Researcher: The target is a bacterial bifunctional deaminase-reductase C-terminal domain-containing protein.

Target sequence: MTRTGSGPLSPDELADWYAEPADLGEGTWVRASFITSLDGRVTGPDGRSGSLNAGSEGDAAVFAHLREWADVVVVGAGTVIEEEYTPLPGVALAVVTRGEVLPPTLAHTEPDAGGPETGEVVLVGGKGELTAAQIRAALVERGWRRIVVEGGPHLLDTWLREGLLDELCLTVRPVLAGGGGPLLVGRDVELDRLAGEATHLLTWGGDVLLRTRLR

Starting nanobody, numbered sequentially along the chain: QVQLQESGGGLVQAGGSLRLSCTTSGFTDSDYTNSWFRQAPGEEREFVGAIDWSDGDTDYADSVKGRFTISRDNAKNTFYLQMNSLKTEDTAVYYCAAGRRTVVGGVYFLDLYYWGQGTQVTVSS

The predicted pose of the binder on its target:
């Protein structure tokens, strides 16, 4: 049953609209939050999502809310470098990489005296390319059940291909980007008609915000 | 409690060599990585190189490859950064860092939040 409405949403309304399943208990919930153009591009002409997401108050609000909900945010090293990620307040950041090299923007982390107001940063790697199943199992073993996958598109493709993404929160900007930049799902990614159920649809400042249950 | 202490910094002429030491304590096993970072005045802290405690595998930033070598002495719980062919661009405060390495089903986690206080290296022309 698709719930419909319009933003702006208050923080209490965001918590309601984006609540995890009531029957989850101690189970694991994996969410992704992405912004696209109408034609499915995840970056602007400059190769950054910033040119696409600038001015989308709804996307920013959902993005911030999901980070407050999460135990850990999972992101590829390439995206950390491109989007200049820094350590996140109140939530762990898991950077998926092949090496043990810390992206430059994360090299500024100093331990806070007296305790962490900034979540920990961990590098996650292994021999060769990691599967989403490997990543998920390792995160859960570490005690992180509430997982947000923030990107990039290659990391998202891995979770989709393995059927391990529980929901997709998608902001669609009413623009056509064109060009050769990355799509939300890569052209060479084969999905066997992955169908979801839209749990809600919002309009907010001209953007369309979808929440889709995939599992 | 994990502690790291750098030593060996100082003034050296361009083309010279210097060896930094990082003494570690408080680790209860051998599954961690020692890393070196540096920060020049007004610059961001940048990666220099790393060595795994367990297997000795190393990695280096391109700017120092072939000139810097990281090694370890497990008996002394000490890591070394040997810096050769030093350039004035290598002038910085050098920081030792260590990450706890945990392996789950072939996946490793490296927590990079143990840092030393830093030691100044100055390369004069």
């Amino acid at each position: 049953m698709t719930r419909t409405g319009s933003g702006p949403l208050s923080p209490d309304e965001l918590a309601d609209w984006y609540a995890e399943p009531a029957d989850l208990g101690e189970g694991t919930w994996v969410r992704a939050s992405f912004i696209t153009s109408l034609d499915g591009r995840v970056t602007g002409p400059d190769g950054r999502s910033g040119s696409l997401n600038a001015g989308s108050e709804g996307d920013a609000a959902v993005f911030a809310h999901l980070r407050e909900w999460a135990d850990v945010v999972v992101v590829g090293a390439g995206t950390v470098i491109e989007e200049e990620y820094t350590p996140l307040p109140g939530v762990a950041l898991a950077v998926v990489t092949r090496g043990e090299v810390l992206p430059p923007t994360l090299a500024h982390t100093e331990p806070d005296a007296g305790g962490p107001e900034t979540g920990e940063v961990v590098l996650v790697g292994g021999k060769g390319e990691l599967t989403a199943a490997q990543i998920r199992a390792a995160l859960v073993e570490r005690g992180w059940r509430r997982i947000v996958v923030e990107g990039g598109p290659h990391l998202l493709d891995t979770w989709l291909r393995e059927g391990l993404l529980d929901e997709l929160c998608l902001t669609v900007r009413p623009v056509l980007a064109g060009g050769g930049g990355p799509l939300l799902v890569g052209r060479d990614v084969e999905l066997d008609r992955l169908a979801g159920e839209a749990t809600h649809l919002l309009t907010w400042g001209g953007d369309v915000l979808l929440r889709t249950r995939l599992r | 409690q994990v502690q790291l202490q750098e030593s060996g910094g100082g003034l050296v002429q361009a083309g010279g060599s210097l060896r930094l030491s990082c003494t570690t304590s408080g680790f209860t096993d051998s599954d961690y990585t020692n890393s070196w970072f540096r920060q020049a005045p007004g610059e961001e802290r940048e990666f220099v190189g790393a060595i795994d405690w367990s297997d000795g595998d190393t990695d280096y930033a391109d700017s120092v490859k072939g000139r810097f070598t990281i090694s370890r002495d497990n008996a002394k719980n000490t890591f070394y950064l040997q810096m050769n062919s030093l350039k004035t661009e290598d002038t910085a405060v050098y920081y030792c860092a260590a990450g706890r390495r945990t392996v789950v089903g072939g996946v490793y986690f490296l927590d990079l939040y143990y840092w030393g206080q830093g030691t100044q290296v100055t390369v004069s022309s």

Modeller: All structures and binding outcomes here are predictions, with no measured affinities behind them.

Researcher: What does Y108V+F109V do in the binder's CDR3?

Modeller: It comes out level in the prediction, so the starting design remains the baseline. V108 keeps the backbone hydrogen bond to target G125 and contact with E100, but loses tyrosine's hydrogen bond to G99 and packing against G125 and G126. V109 reaches target V122 and R142, giving up V124, A138 and L139. Neither aromatic ring seems essential.

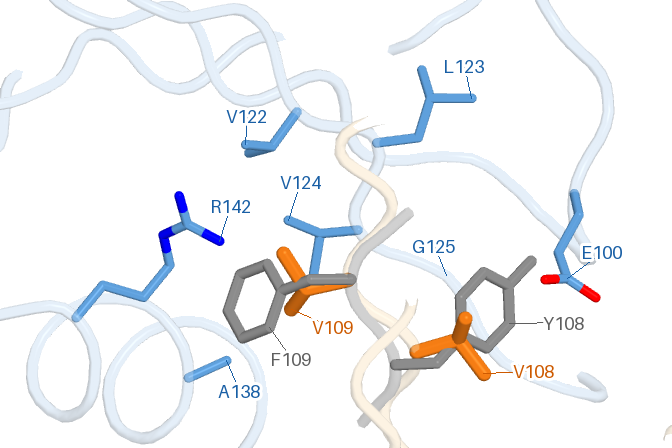
Y108V+F109V, with old side chains gray, new ones orange, and target residues including E100, V122 and G125 blue. Throughout, dashed lines are the polar contacts of just the one model drawn; the text counts only contacts that most of the models share.

Researcher: And Y108L+F109E at the same positions?

Modeller: That variant is predicted to bind more weakly and is dropped. It cannot be placed reliably, so its contacts are unknown. Burying glutamate among target V122, V124 and L139, where the phenylalanine sits, could be costly, though the leucine may contribute.

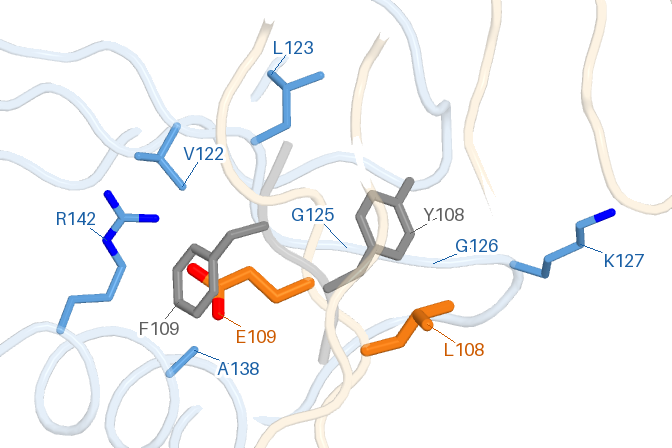
Y108L+F109E, shown with target V122, G125, A138 and R142.

Researcher: What about R101L+V104I?

Modeller: Predicted binding is essentially unchanged, and the baseline stays. Binder position 101 loses its salt bridge to target E100, while I104 keeps contact with the target helix at E141 but loses A138. The pose also moves, making the individual effects hard to read.

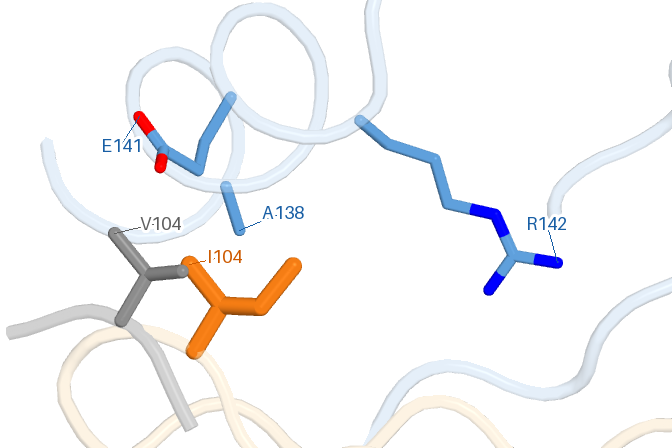
V104I beside target A138, E141 and R142.

Researcher: How does T33R+D111T fare?

Modeller: It comes out far ahead in the prediction and becomes the baseline. In CDR1, T33 has no lasting partner, whereas R33 lies against target E100 and forms a salt bridge. In CDR3, D111 pairs with target R142 but also sits near the negative E120; neutral T111 only grazes E120 and V121. Binder W115 gains contact with target L102 and a hydrogen bond to the A107 backbone. Both the new charge pair and relief of repulsion could help, but their shares are unknown.

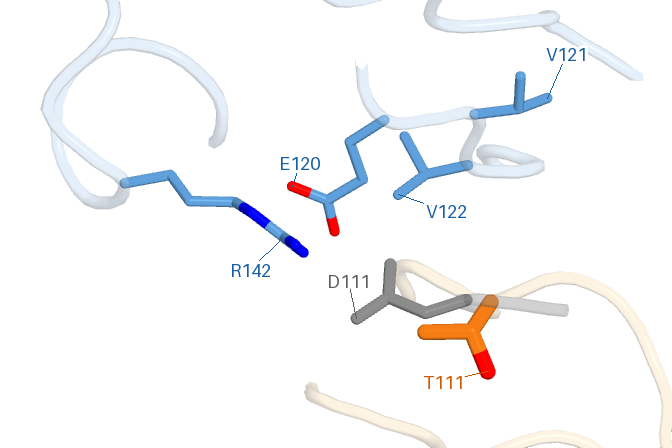
D111T with target E120, V121, V122 and R142.

Researcher: On that baseline, what does L112M do?

Modeller: It is computed to be unfavorable, so leucine stays. L112 rests against target T109 and V121, while methionine finds no consistent contact, and neighboring binder Y113 loses target L102. The branched leucine probably fits this patch better than a flexible, unbranched chain.

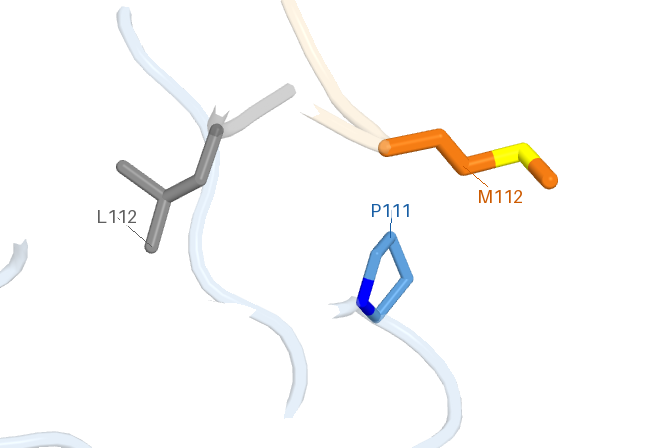
L112M near target P111, with the old binder laid onto the new pose.

Researcher: And L112I+Y113N?

Modeller: This is expected to be a weaker binder and is set aside. I112 merely brushes target L123 in place of T109 and V121. Binder Y113 hydrogen-bonds to target E100 and covers L102 and L123; asparagine trades all that for a glancing contact with P111. Lost hydrophobic packing at either position could explain the result.

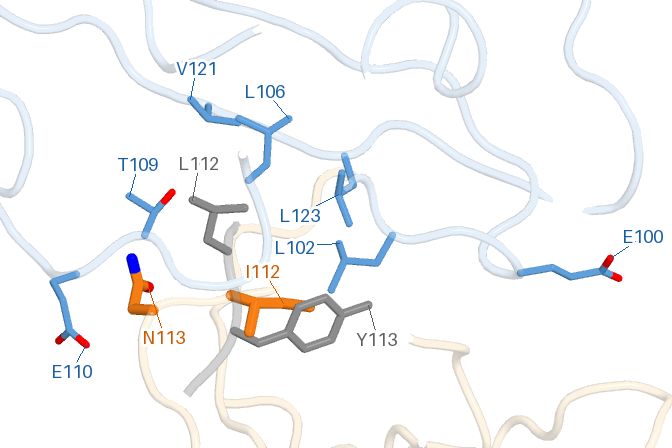
L112I+Y113N among target E100, L102, T109, V121 and L123.

Researcher: What happens with V104T+L110F?

Modeller: It falls behind in the prediction, and the baseline holds. T104 still meets target A138 and E141. F110 retains the backbone hydrogen bond and packing with target L123 and adds E100, but binder Y113 loses target L102. The larger ring may disturb its neighbors, or threonine's hydroxyl may suit the helix poorly; the contacts do not settle it.

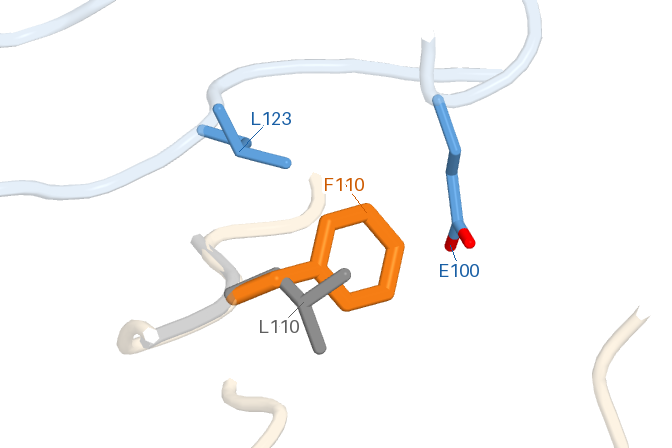
L110F with target E100 and L123.

Researcher: What does R33V do alone?

Modeller: Binding is predicted to be weaker, so arginine is kept. Short, neutral valine loses the packing and salt bridge with target E100, suggesting that arginine's reach and charge matter here. Elsewhere, binder R45 gains contact with target A107, but binder W115 loses its hydrogen bond there and Y113 loses target L102.

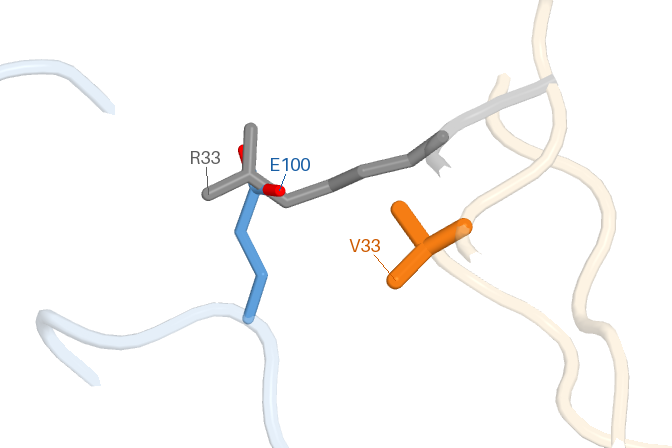
R33V beside target E100.

Researcher: How about V107D?

Modeller: It is computed to be strongly unfavorable and is discarded. Binder V107 nestles against target L130, Q134 and A138. The variant has no dependable pose, but aspartate would likely pay heavily for shedding water at this largely nonpolar site.

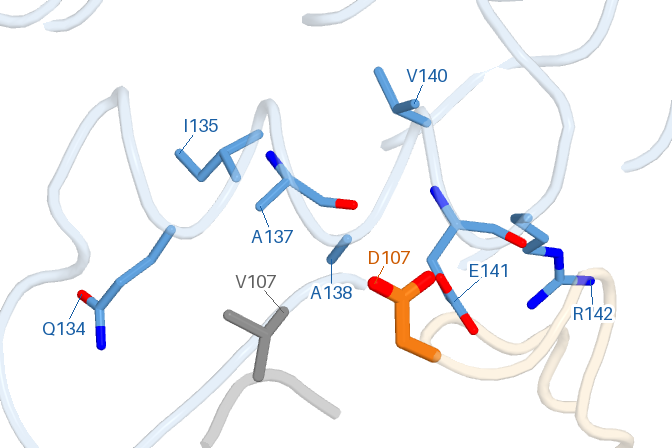
V107D laid onto the earlier design's pose, near target Q134, A137 and A138.

Researcher: And R33I+L112K?

Modeller: That pair comes out far behind in the prediction and is also discarded. Its placement is too uncertain to give contacts. Isoleucine cannot replace the salt bridge to target E100, and lysine would bring a charge to where leucine meets target T109 and V121. Either could be damaging.

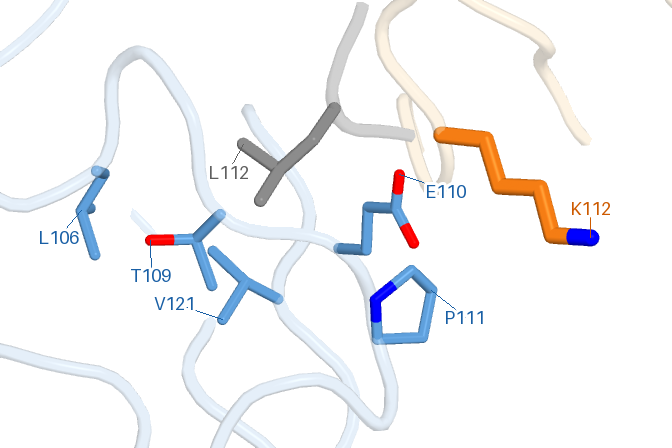
L112K laid onto the earlier design's pose, near target T109, P111 and V121.

Researcher: What does F109L give?

Modeller: The variant is predicted to bind more tightly and becomes the baseline. Leucine keeps target V124, A138 and R142 while giving up V122 and L139. It may sit more comfortably between the target's strand and helix than the ring does, although the contacts alone do not explain the gain.

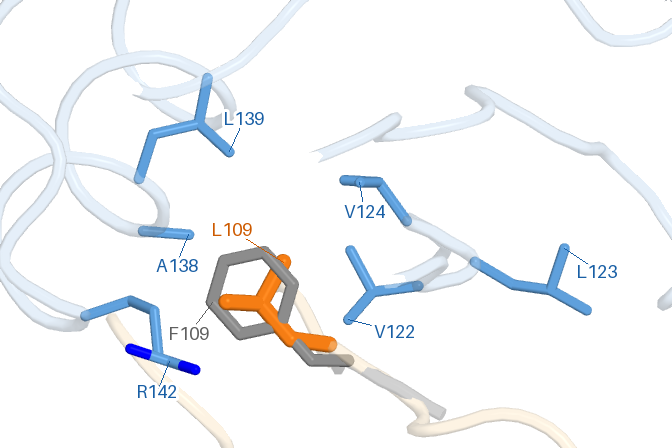
F109L among target V122, V124, A138, L139 and R142.

Researcher: What about D29S+V104I?

Modeller: A weaker binder is expected, so neither mutation is kept. Binder position 29 has no persistent contact before or after. I104 holds target A138 and E141 but loses A137, while binder R45 and W115 gain contacts with target H108 and E110, respectively. These mixed changes offer no clear cause.

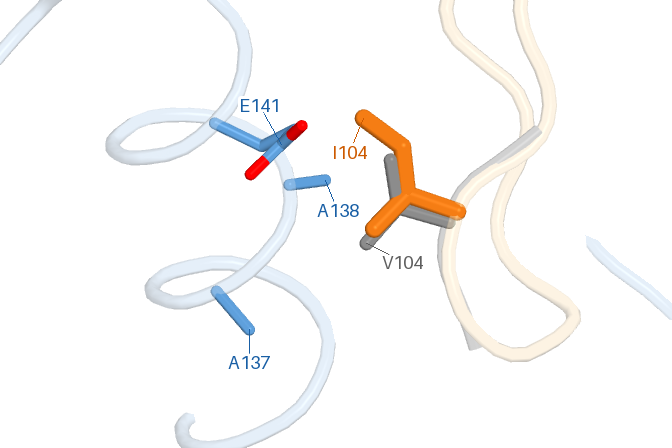
V104I beside target A137, A138 and E141.

Researcher: How does G105S+L109R compare?

Modeller: It is computed to be about neutral, leaving the baseline in place. Glycine's faint contact with target Q134 becomes a backbone hydrogen bond. R109 lies along target V122 and R142, hydrogen-bonds to the A138 backbone and forms a salt bridge with E141. Those gains may be offset by repulsion from R142, loss of the V124 contact, and binder V107 losing target A138.

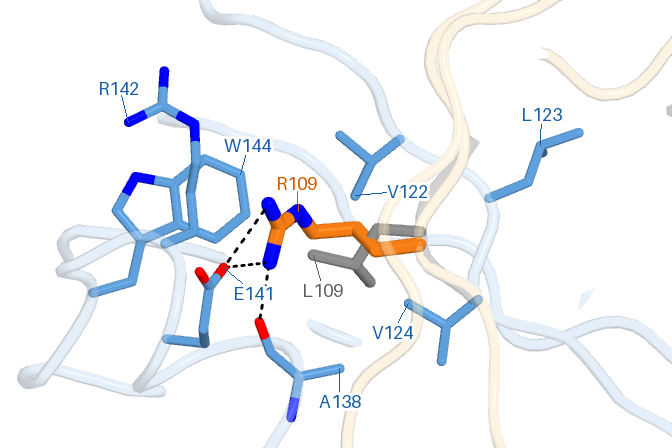
L109R with target V122, A138, E141 and R142.

Researcher: And L109F+Y113F?

Modeller: It comes out behind in the prediction and is not carried forward. F109 regains target V122 and L139, and F113 contacts target L102 as tyrosine does, but binder L112 loses target T109 and V121. Undoing the favorable F109L is a plausible cause, though Y113F is not tested alone.

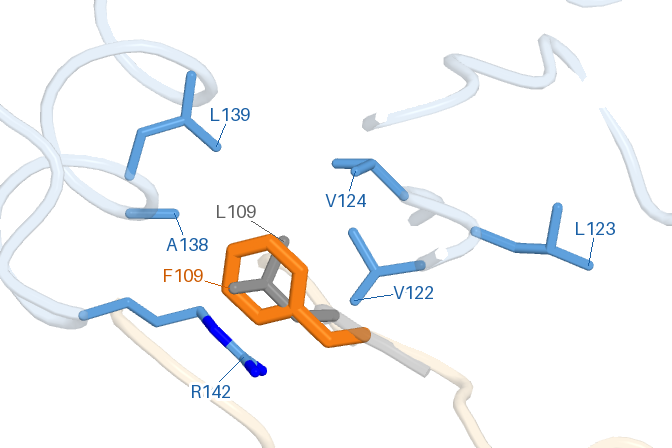
L109F among target V122, V124, A138 and L139.

Researcher: What follows from R33H+V107I?

Modeller: It is predicted to bind far more weakly, so the baseline stands. In this baseline R33 has no stable target partner, and histidine finds none either. I107 adds target L130 to Q134 and A138. Binder T111 gains a hydrogen bond to target E120, while binder W115 loses its bond to target A107. These contacts do not account for so large a drop.

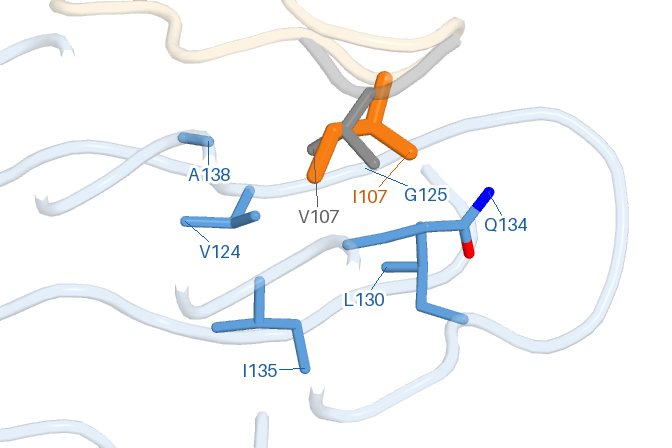
V107I with target L130, Q134 and A138.

Researcher: What about Y108R+Y113F?

Modeller: This is expected to be a stronger binder and becomes the baseline. R108 keeps the backbone hydrogen bond and packing with target G125, loses G126, and adds a salt bridge to E100. F113 keeps target L102 and also reaches L123. The charge pair is an appealing explanation, but the added packing may matter too.

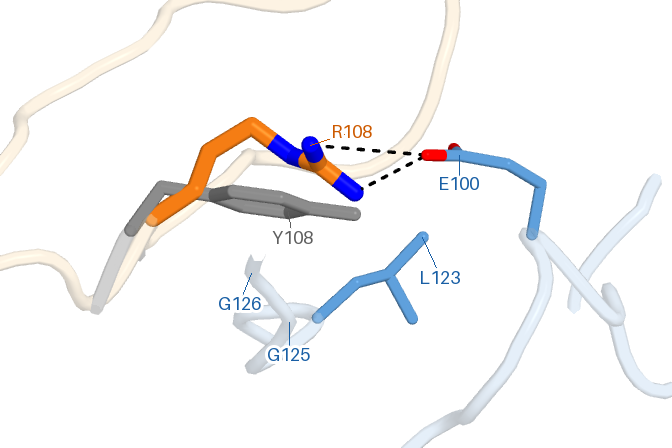
Y108R with target E100, L123, G125 and G126.

Researcher: Which design is best overall?

Modeller: The one carrying T33R+Y108R+F109L+D111T+Y113F, which comes out far ahead of the start in the prediction, with a confidently modelled interface.

Its sequence: QVQLQESGGGLVQAGGSLRLSCTTSGFTDSDYRNSWFRQAPGEEREFVGAIDWSDGDTDYADSVKGRFTISRDNAKNTFYLQMNSLKTEDTAVYYCAAGRRTVVGGVRLLTLFYWGQGTQVTVSS

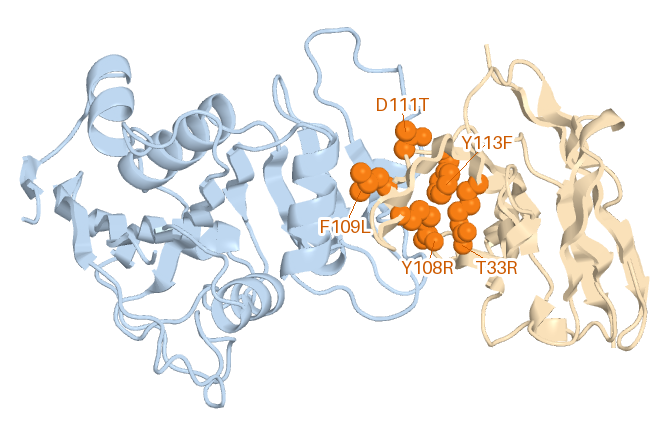
The whole final complex, with the target pale blue, the binder pale orange, and side chains that differ from the start as orange spheres.

Researcher: What does this target want from a binder?

Modeller: The predictions favor a CDR3 whose backbone, at positions 108 and 110, pairs with the target strand at G125 and L123. Around it they favor modest aliphatic side chains: binder V104 and V107 against the helix bearing target A138, L109 between that helix and the strand, and L112 against target T109, V121 and L123. Binder aromatics F37, F113 and W115 gather around target L102.

For charge, they favor binder arginines at 33 and 108 facing target E100, together with neutral threonine at 111, while binder D57 and D59 pair with target K127.

They argue against aspartate at binder position 107, replacing R33 or L112, and, less certainly, glutamate at 109. Extra bulk is no guarantee of tighter predicted binding: at 109, leucine is favored over phenylalanine despite touching less of the target.